# Substitutions in a helical minibinder against a DUF6508 protein

The starting design is a 94-residue minibinder that rests two helices against a DUF6508 domain-containing protein from Bacillales.

Target sequence: MEFRKALTETRFLIVFNWLDWLNEHEIYKDTGKDIITPIRNADMDTLRKLMTSYIRGDRFNEGLFIAVMKNGTVEAILKRVKELQG

Starting binder: SPLDKLFKKYDKRKKILDKLFEFADKYGPPNRDFRRKLIRVIRDLFNSDNPDPEEAVDEAVENLIKLFEEFGVEAASEDDFEDLRRRMKRVLRQ

A model of the two together, with the target as the first chain:
Amino acid sequence: MEFRKALTETRFLIVFNWLDWLNEHEIYKDTGKDIITPIRNADMDTLRKLMTSYIRGDRFNEGLFIAVMKNGTVEAILKRVKELQG
Amino acid sequence: SPLDKLFKKYDKRKKILDKLFEFADKYGPPNRDFRRKLIRVIRDLFNSDNPDPEEAVDEAVENLIKLFEEFGVEAASEDDFEDLRRRMKRVLRQ
């Protein structure tokens, strides 16, 4: 199961203060329906920060990544990434 | 594209994990402690660094069996677990 390895190989994840960023952008912390709409209009930088925040945040909030995977958030991120690549 | 690899890896991984969720939803108890431990089984499979992905699936199914035994769940048969294992591995091979 190599999704995390694929994130590393594509250099999609970025080094930044993801905890501060996520706290400042609380709409992305709510795993309800509102998060999908902002993601549909997000730029690549935001999508990379979101994915980074969820992957790394799972270390401190067990099940965070599974939750955002199950509710369609990760799929929305990846769909938007594909749109931005053309 | 470099990102095509990312999309395919996610889709394949999500399909495998969805089969675990669906199986546990069908046969597992509506118990919060069971659900919490199930999330750990799924998370461990998602994060597995085992170089043999079919072995990682086998480990996940064995952990699910142990979890069902811990909670006294008998609704799923040995054949049901074998079917789950087979379906998960079929996704890996695509």
């Amino acid at each position: 199961m190599e999704f995390r390895k694929a994130l590393t190989e594509t250099r999609f994840l970025i080094v930044f203060n993801w905890l501060d960023w996520l706290n400042e952008h609380e709409i992305y912390k709510d795993t309800g329906k509102d998060i999908i709409t902002p993601i549909r209009n997000a730029d690549m930088d935001t999508l990379r920060k979101l994915m980074t925040s969820y992957i790394r945040g799972d270390r401190f909030n067990e099940g965070l990544f599974i939750a955002v995977m199950k509710n369609g958030t990760v799929e929305a991120i990846l769909k938007r990434v594909k749109e931005l690549q053309g | 594209s470099p990102l095509d690899k990312l999309f395919k890896k996610y889709d394949k991984r999500k399909k495998i994990l969805d089969k675990l969720f669906e199986f546990a939803d069908k046969y597992g108890p509506p118990n919060r402690d069971f659900r919490r431990k199930l999330i750990r089984v799924i998370r461990d499979l998602f994060n597995s660094d085992n170089p043999d992905p079919e072995e990682a699936v086998d480990e996940a199914v064995e952990n699910l069996i142990k979890l069902f035994e811990e909670f006294g769940v008998e609704a799923a048969s040995e054949d049901d677990f074998e079917d789950l294992r087979r379906r998960m591995k079929r996704v890996l091979r695509q």

The binder's first helix lays Leu6, Phe7 and Tyr10 across a hydrophobic surface that includes target Phe3, Leu7, Met69 and Leu78. Its second helix covers target Ile66 and forms salt bridges with target Asp58 and Glu62.

All structures and effects on binding here are computed, not measured. Each candidate is compared with the parent sequence, the best design so far.

## K14M

What happens when binder Lys14, in the first helix, becomes methionine? The candidate comes out far behind in the prediction. Lysine lies against target Met69, and although methionine is similarly long and flexible, the uncharged variant cannot be placed reliably on the target.

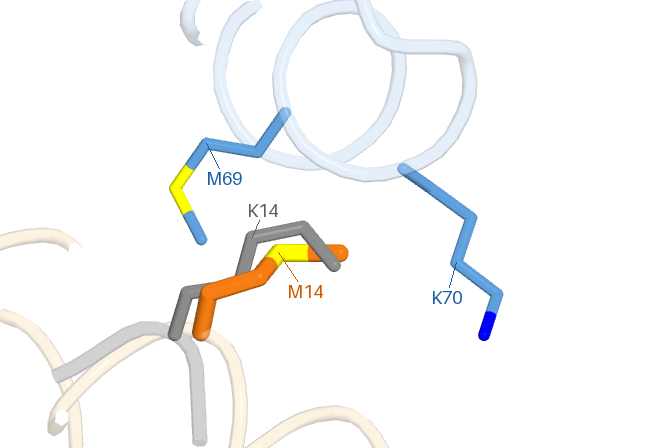
K14M near target Met69 and Lys70, with the old side chain gray, the new one orange and target residues blue. Each close-up shows one of several predicted models, with close polar atoms joined by dashes; a bond that most other predictions lack is treated as absent in the text.

## R35V

How does valine fare in place of Arg35, in the binder's second helix? The predicted effect is negative. Arginine sits near the like charge of target Lys70, but removing it this way leaves the binding arrangement uncertain. Valine's branching close to the backbone may suit the helix poorly.

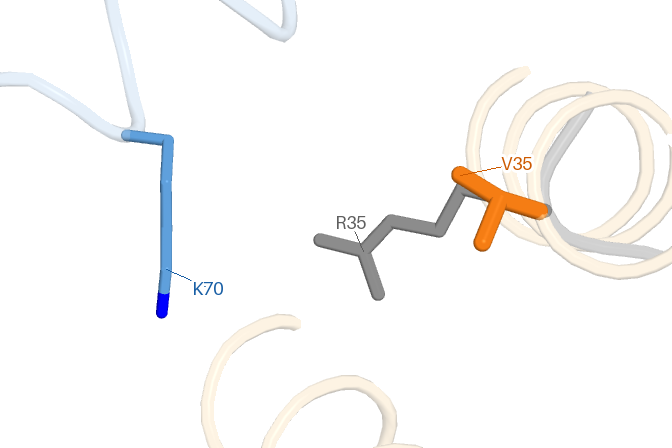
R35V beside target Lys70.

## P2L/L3F/V57I

What follows from two substitutions at the start of the binder's first helix and one in its third? This candidate comes out ahead in the prediction and becomes the parent sequence.

Binder Pro2 only grazes target Thr10, whereas Leu2 nestles against target Thr10, Phe12 and Val81. Position 3 shifts from target Thr10 and Gln85 to Leu78 and Lys82, and both new residues make backbone hydrogen bonds to Gln85. Binder Ile57 has no lasting contact, and Val57 had little. Fuller hydrophobic coverage plausibly helps, though this comparison cannot divide the credit.

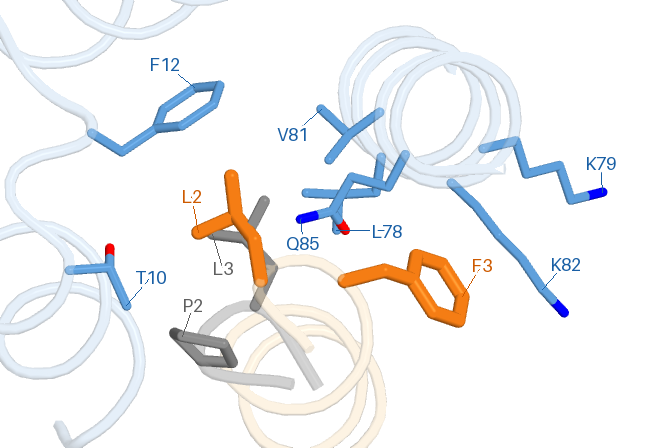
P2L and L3F among target Thr10, Phe12, Leu78, Val81, Lys82 and Gln85.

## F3W/L6P

What do tryptophan and proline do in the binder's first helix? The predicted effect is strongly negative. Binder Trp3 trades target Leu78 and Lys82 for the area around Thr10, Phe12 and Val81, which binder Leu2 vacates. Binder Pro6 loses leucine's reach to target Phe12 and Leu78, and proline may also distort the helix.

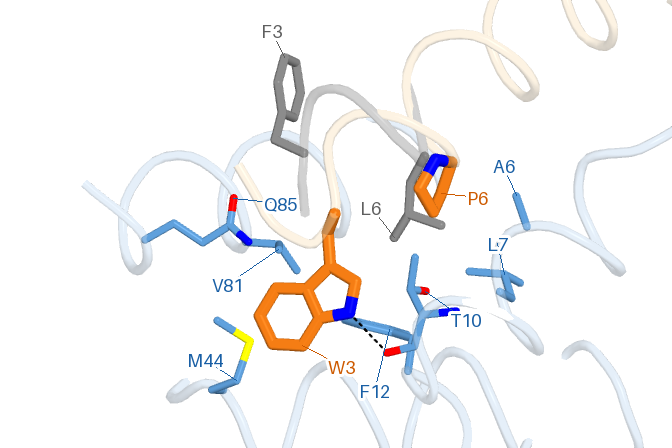
F3W and L6P near target Leu7, Thr10, Phe12 and Val81.

## L2S/F3L

What if binder positions 2 and 3 become serine and leucine? Predicted binding falls far behind. Small, polar Ser2 just brushes target Thr10, leaving Phe12 and Val81, while binder Leu3 withdraws from target Leu78 and Lys82. Together they seem to undo the earlier hydrophobic coverage.

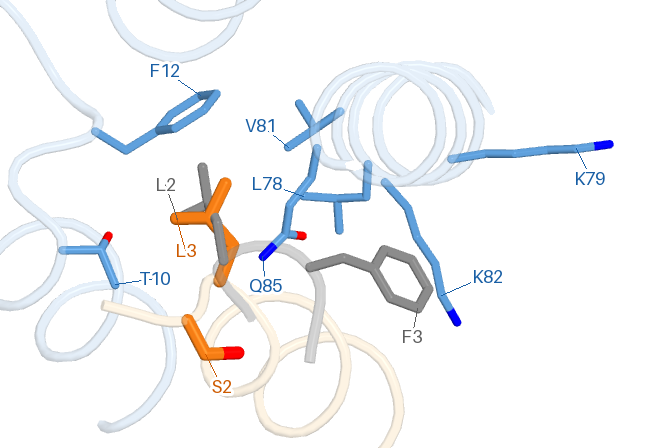
L2S and F3L near target Thr10, Phe12, Leu78 and Lys82.

## L2M/Y10L/L45Y

How do substitutions spread over both contacting helices fare? The candidate trails far behind in the prediction, with no dependable placement. In the parent sequence, Leu2 covers target Phe12 and Val81, Tyr10 spans target Phe3, Met69, Val74 and Leu78, and Leu45 touches target Met1. Losing the broad tyrosine ring may matter, but no single cause is isolated.

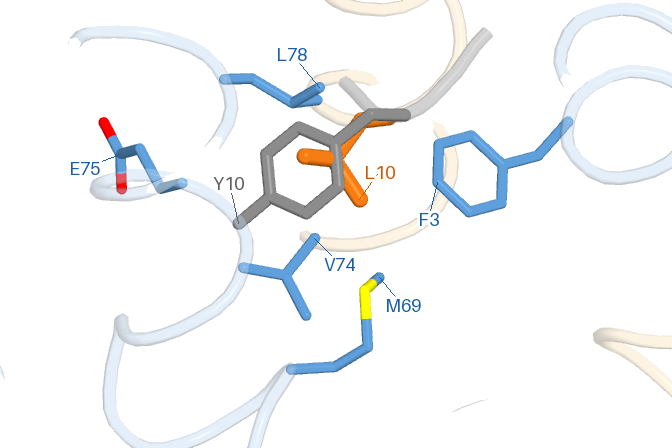
Y10L amid target Phe3, Met69, Val74, Glu75 and Leu78.

## L6F/L17I/R40W

What comes of aromatic rings at binder positions 6 and 40, with isoleucine at 17? The predicted effect is large and negative. Binder Phe6 keeps target Ala6 and Leu7 but loses Phe12 and Leu78, suggesting a poorer fit. Binder Ile17 still touches target Met69, while Trp40 rests on target Glu62 without arginine's salt bridge.

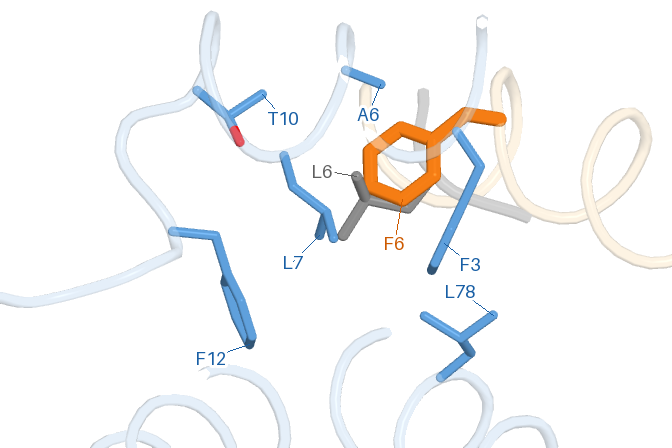
L6F near target Ala6, Leu7, Phe12 and Leu78.

## S1G/F3Q/K14R

What about glycine at the binder's tip, with glutamine and arginine in its first helix? This combination comes out far behind in the prediction and finds no convincing position. Binder Ser1 hardly meets target Gln85, but Phe3 covers target Leu78 and Lys14 touches target Met69. Polar glutamine may replace the ring poorly, though the other substitutions could contribute.

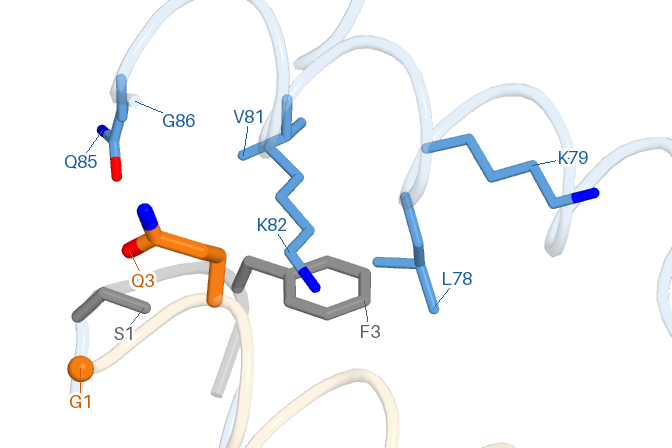
S1G and F3Q near target Leu78, Lys82 and Gln85.

## F46I

Does isoleucine at position 46, in the binder's second helix, change anything? The prediction is about level, and the parent sequence stays. The backbone hydrogen bond to target Met1 survives, as suits a bond that needs no particular side chain. New packing against target Phe65 and Ile66 brings no clear advantage.

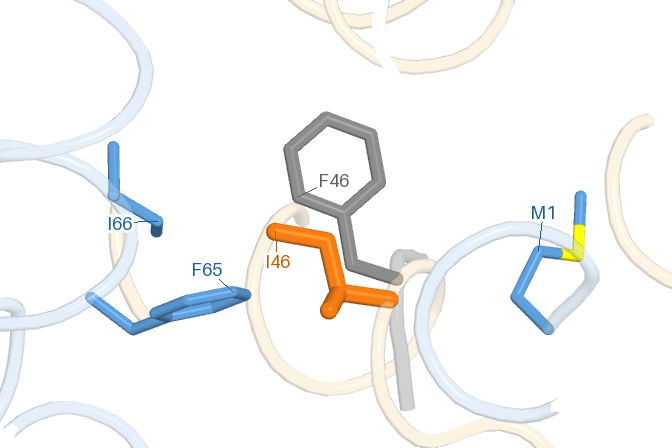
F46I beside target Met1, Phe65 and Ile66.

## K14H

How does histidine do at binder position 14? The predicted effect is sharply negative. Like lysine, it touches target Met69, although binder Phe46 loses its backbone bond to target Met1. The local contacts explain little; with the methionine result, this suggests that lysine's charge or shape matters.

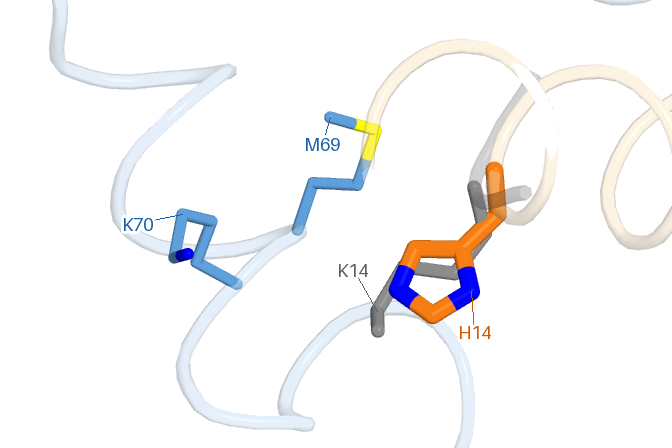
K14H near target Met69 and Lys70.

## F3L

What happens when binder Phe3 alone returns to leucine? It comes out behind in the prediction. Leucine moves from target Leu78 and Lys82 to Val81 and Gln85, and binder Leu2 loses target Phe12 and Val81. The ring therefore contributes in this parent sequence, perhaps partly by positioning its neighbor.

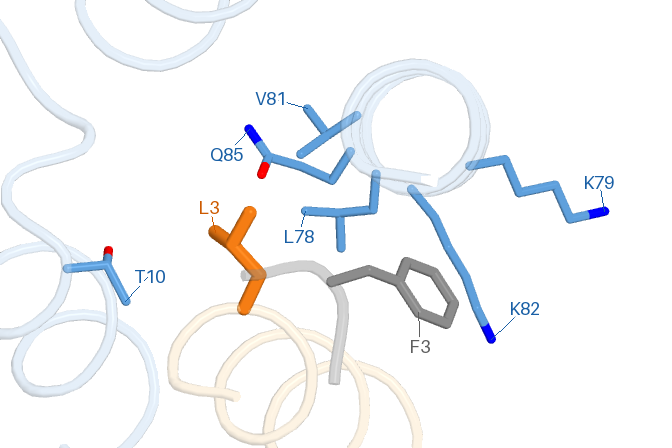
F3L near target Leu78, Val81, Lys82 and Gln85.

## K5E/R40E

What if a positive residue in each contacting helix becomes glutamate? The candidate lands far behind in the prediction. Binder Glu5 drops lysine's contact with target Thr10, and binder Glu40 faces the like charge of target Glu62 where arginine forms a salt bridge. Repulsion is a plausible contributor.

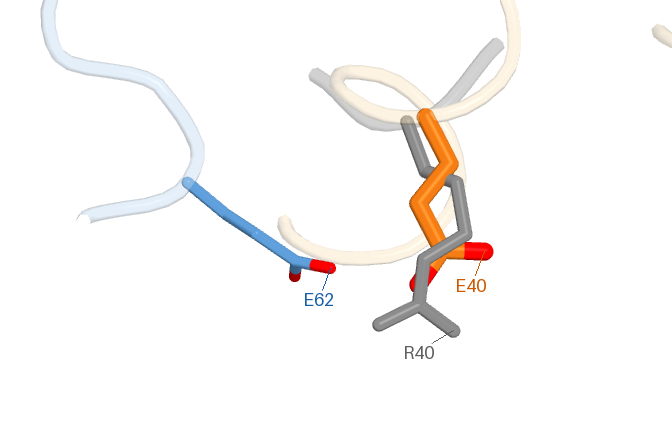
R40E opposite target Glu62.

## L2I

Is isoleucine equivalent to leucine at binder position 2? The predicted effect is negative. Isoleucine keeps only target Thr10, and binder Phe3 shifts from target Leu78 and Lys82 to the vacated Phe12 and Val81. Since the two residues are isomers, shape appears to matter here as well as hydrophobicity.

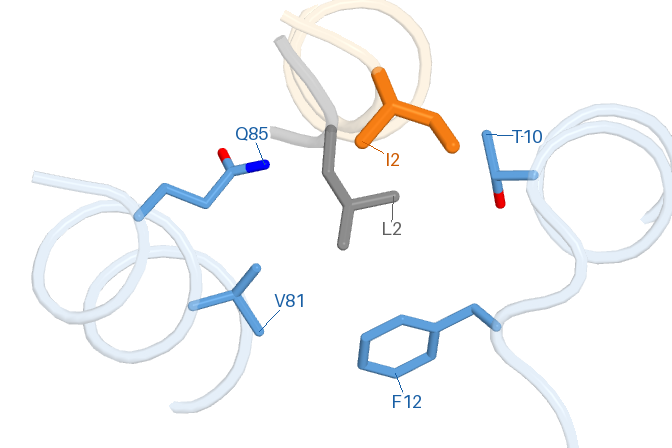
L2I near target Thr10, Phe12, Val81 and Gln85.

## R35Y

How does tyrosine fare at binder position 35? It comes out ahead in the prediction and joins the parent sequence. Tyrosine makes no persistent target contact, but arginine's unfavorable closeness to target Lys70 is gone. Valine also removes that charge, so charge relief cannot be the whole explanation; tyrosine may sit better in the binder itself.

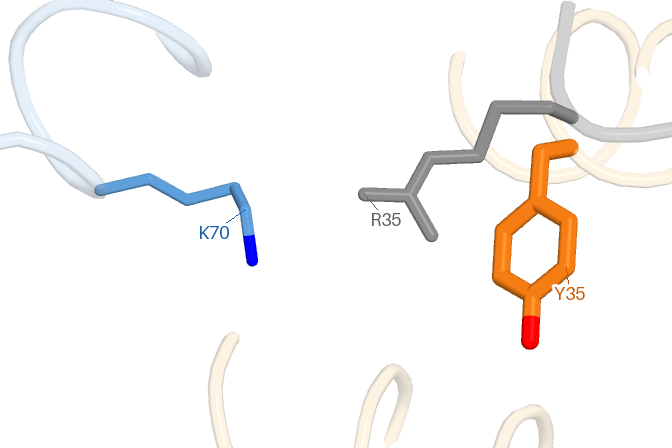
R35Y beside target Lys70.

## Y10F

What does removing the hydroxyl from binder Tyr10 do? The predicted effect is strongly negative. Phenylalanine retains target Phe3, Met69, Val74 and Leu78 and adds Glu75, while binder Leu2 slips off target Phe12 and Val81. The hydroxyl seems important, though the contacts do not show why.

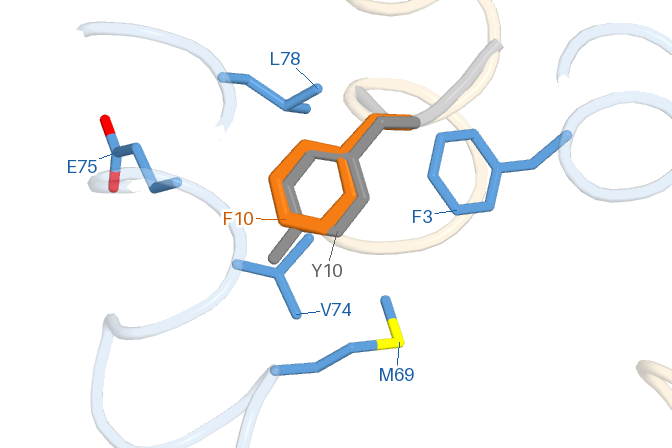
Y10F amid target Phe3, Met69, Val74, Glu75 and Leu78.

## K9A/R13E

What results from replacing two positive residues in the binder's first helix with alanine and glutamate? The predicted effect is positive, and both are carried forward.

Binder Ala9 stays against target Glu2 and Phe3 but gives up lysine's salt bridge to Glu2. Binder Arg13 lies against target Phe3 and Met69, whereas Glu13 hydrogen-bonds to the backbone of target Glu2 and Phe3. A carboxylate suits the exposed backbone NH groups at the start of a helix, which may explain the gain, though neither substitution is tested alone.

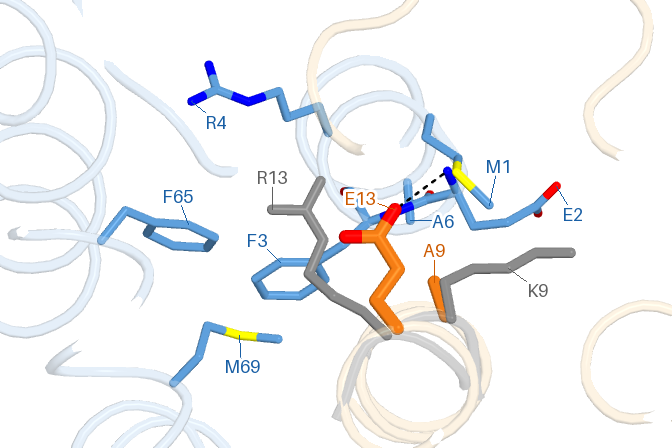
K9A and R13E near target Met1, Glu2, Phe3 and Arg4.

## The resulting design

The best design carries P2L/L3F/K9A/R13E/R35Y/V57I and comes out far ahead of the starting design, with a confidently predicted interface.

Final binder: SLFDKLFKAYDKEKKILDKLFEFADKYGPPNRDFYRKLIRVIRDLFNSDNPDPEEAIDEAVENLIKLFEEFGVEAASEDDFEDLRRRMKRVLRQ

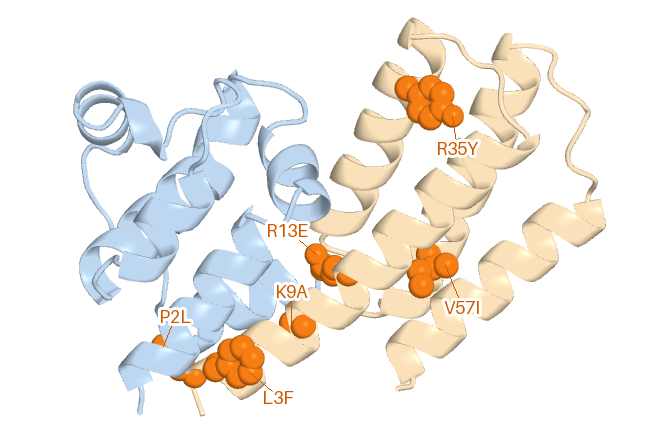
The whole final complex, with the target pale blue, the binder pale orange and side chains that differ from the start as orange spheres.

## What the predictions favor

The predictions favor closely fitted hydrophobic side chains on the binder's first helix: Leu2 against target Phe12 and Val81, Phe3 against target Leu78 and Lys82, and Leu6 against target Leu7, Phe12 and Leu78. They also favor Tyr10, hydroxyl included, and Lys14 beside target Met69, with Ala9 and Glu13 together facing the start of the target chain.

On the binder's second helix, the favored design keeps Ile39 and Ile42 over target Ile66, and Arg40 and Arg43 facing acidic target Glu62 and Asp58. Near target Lys70, binder position 35 does better with tyrosine than with arginine, and worse with valine. Position 46 accepts phenylalanine or isoleucine.

The predictions argue against even conservative swaps at binder positions 2, 3 and 10, and against methionine or histidine at 14. Proline or phenylalanine at 6 and loss of the positive charge at 40 also look best avoided, though that evidence comes only from combined substitutions.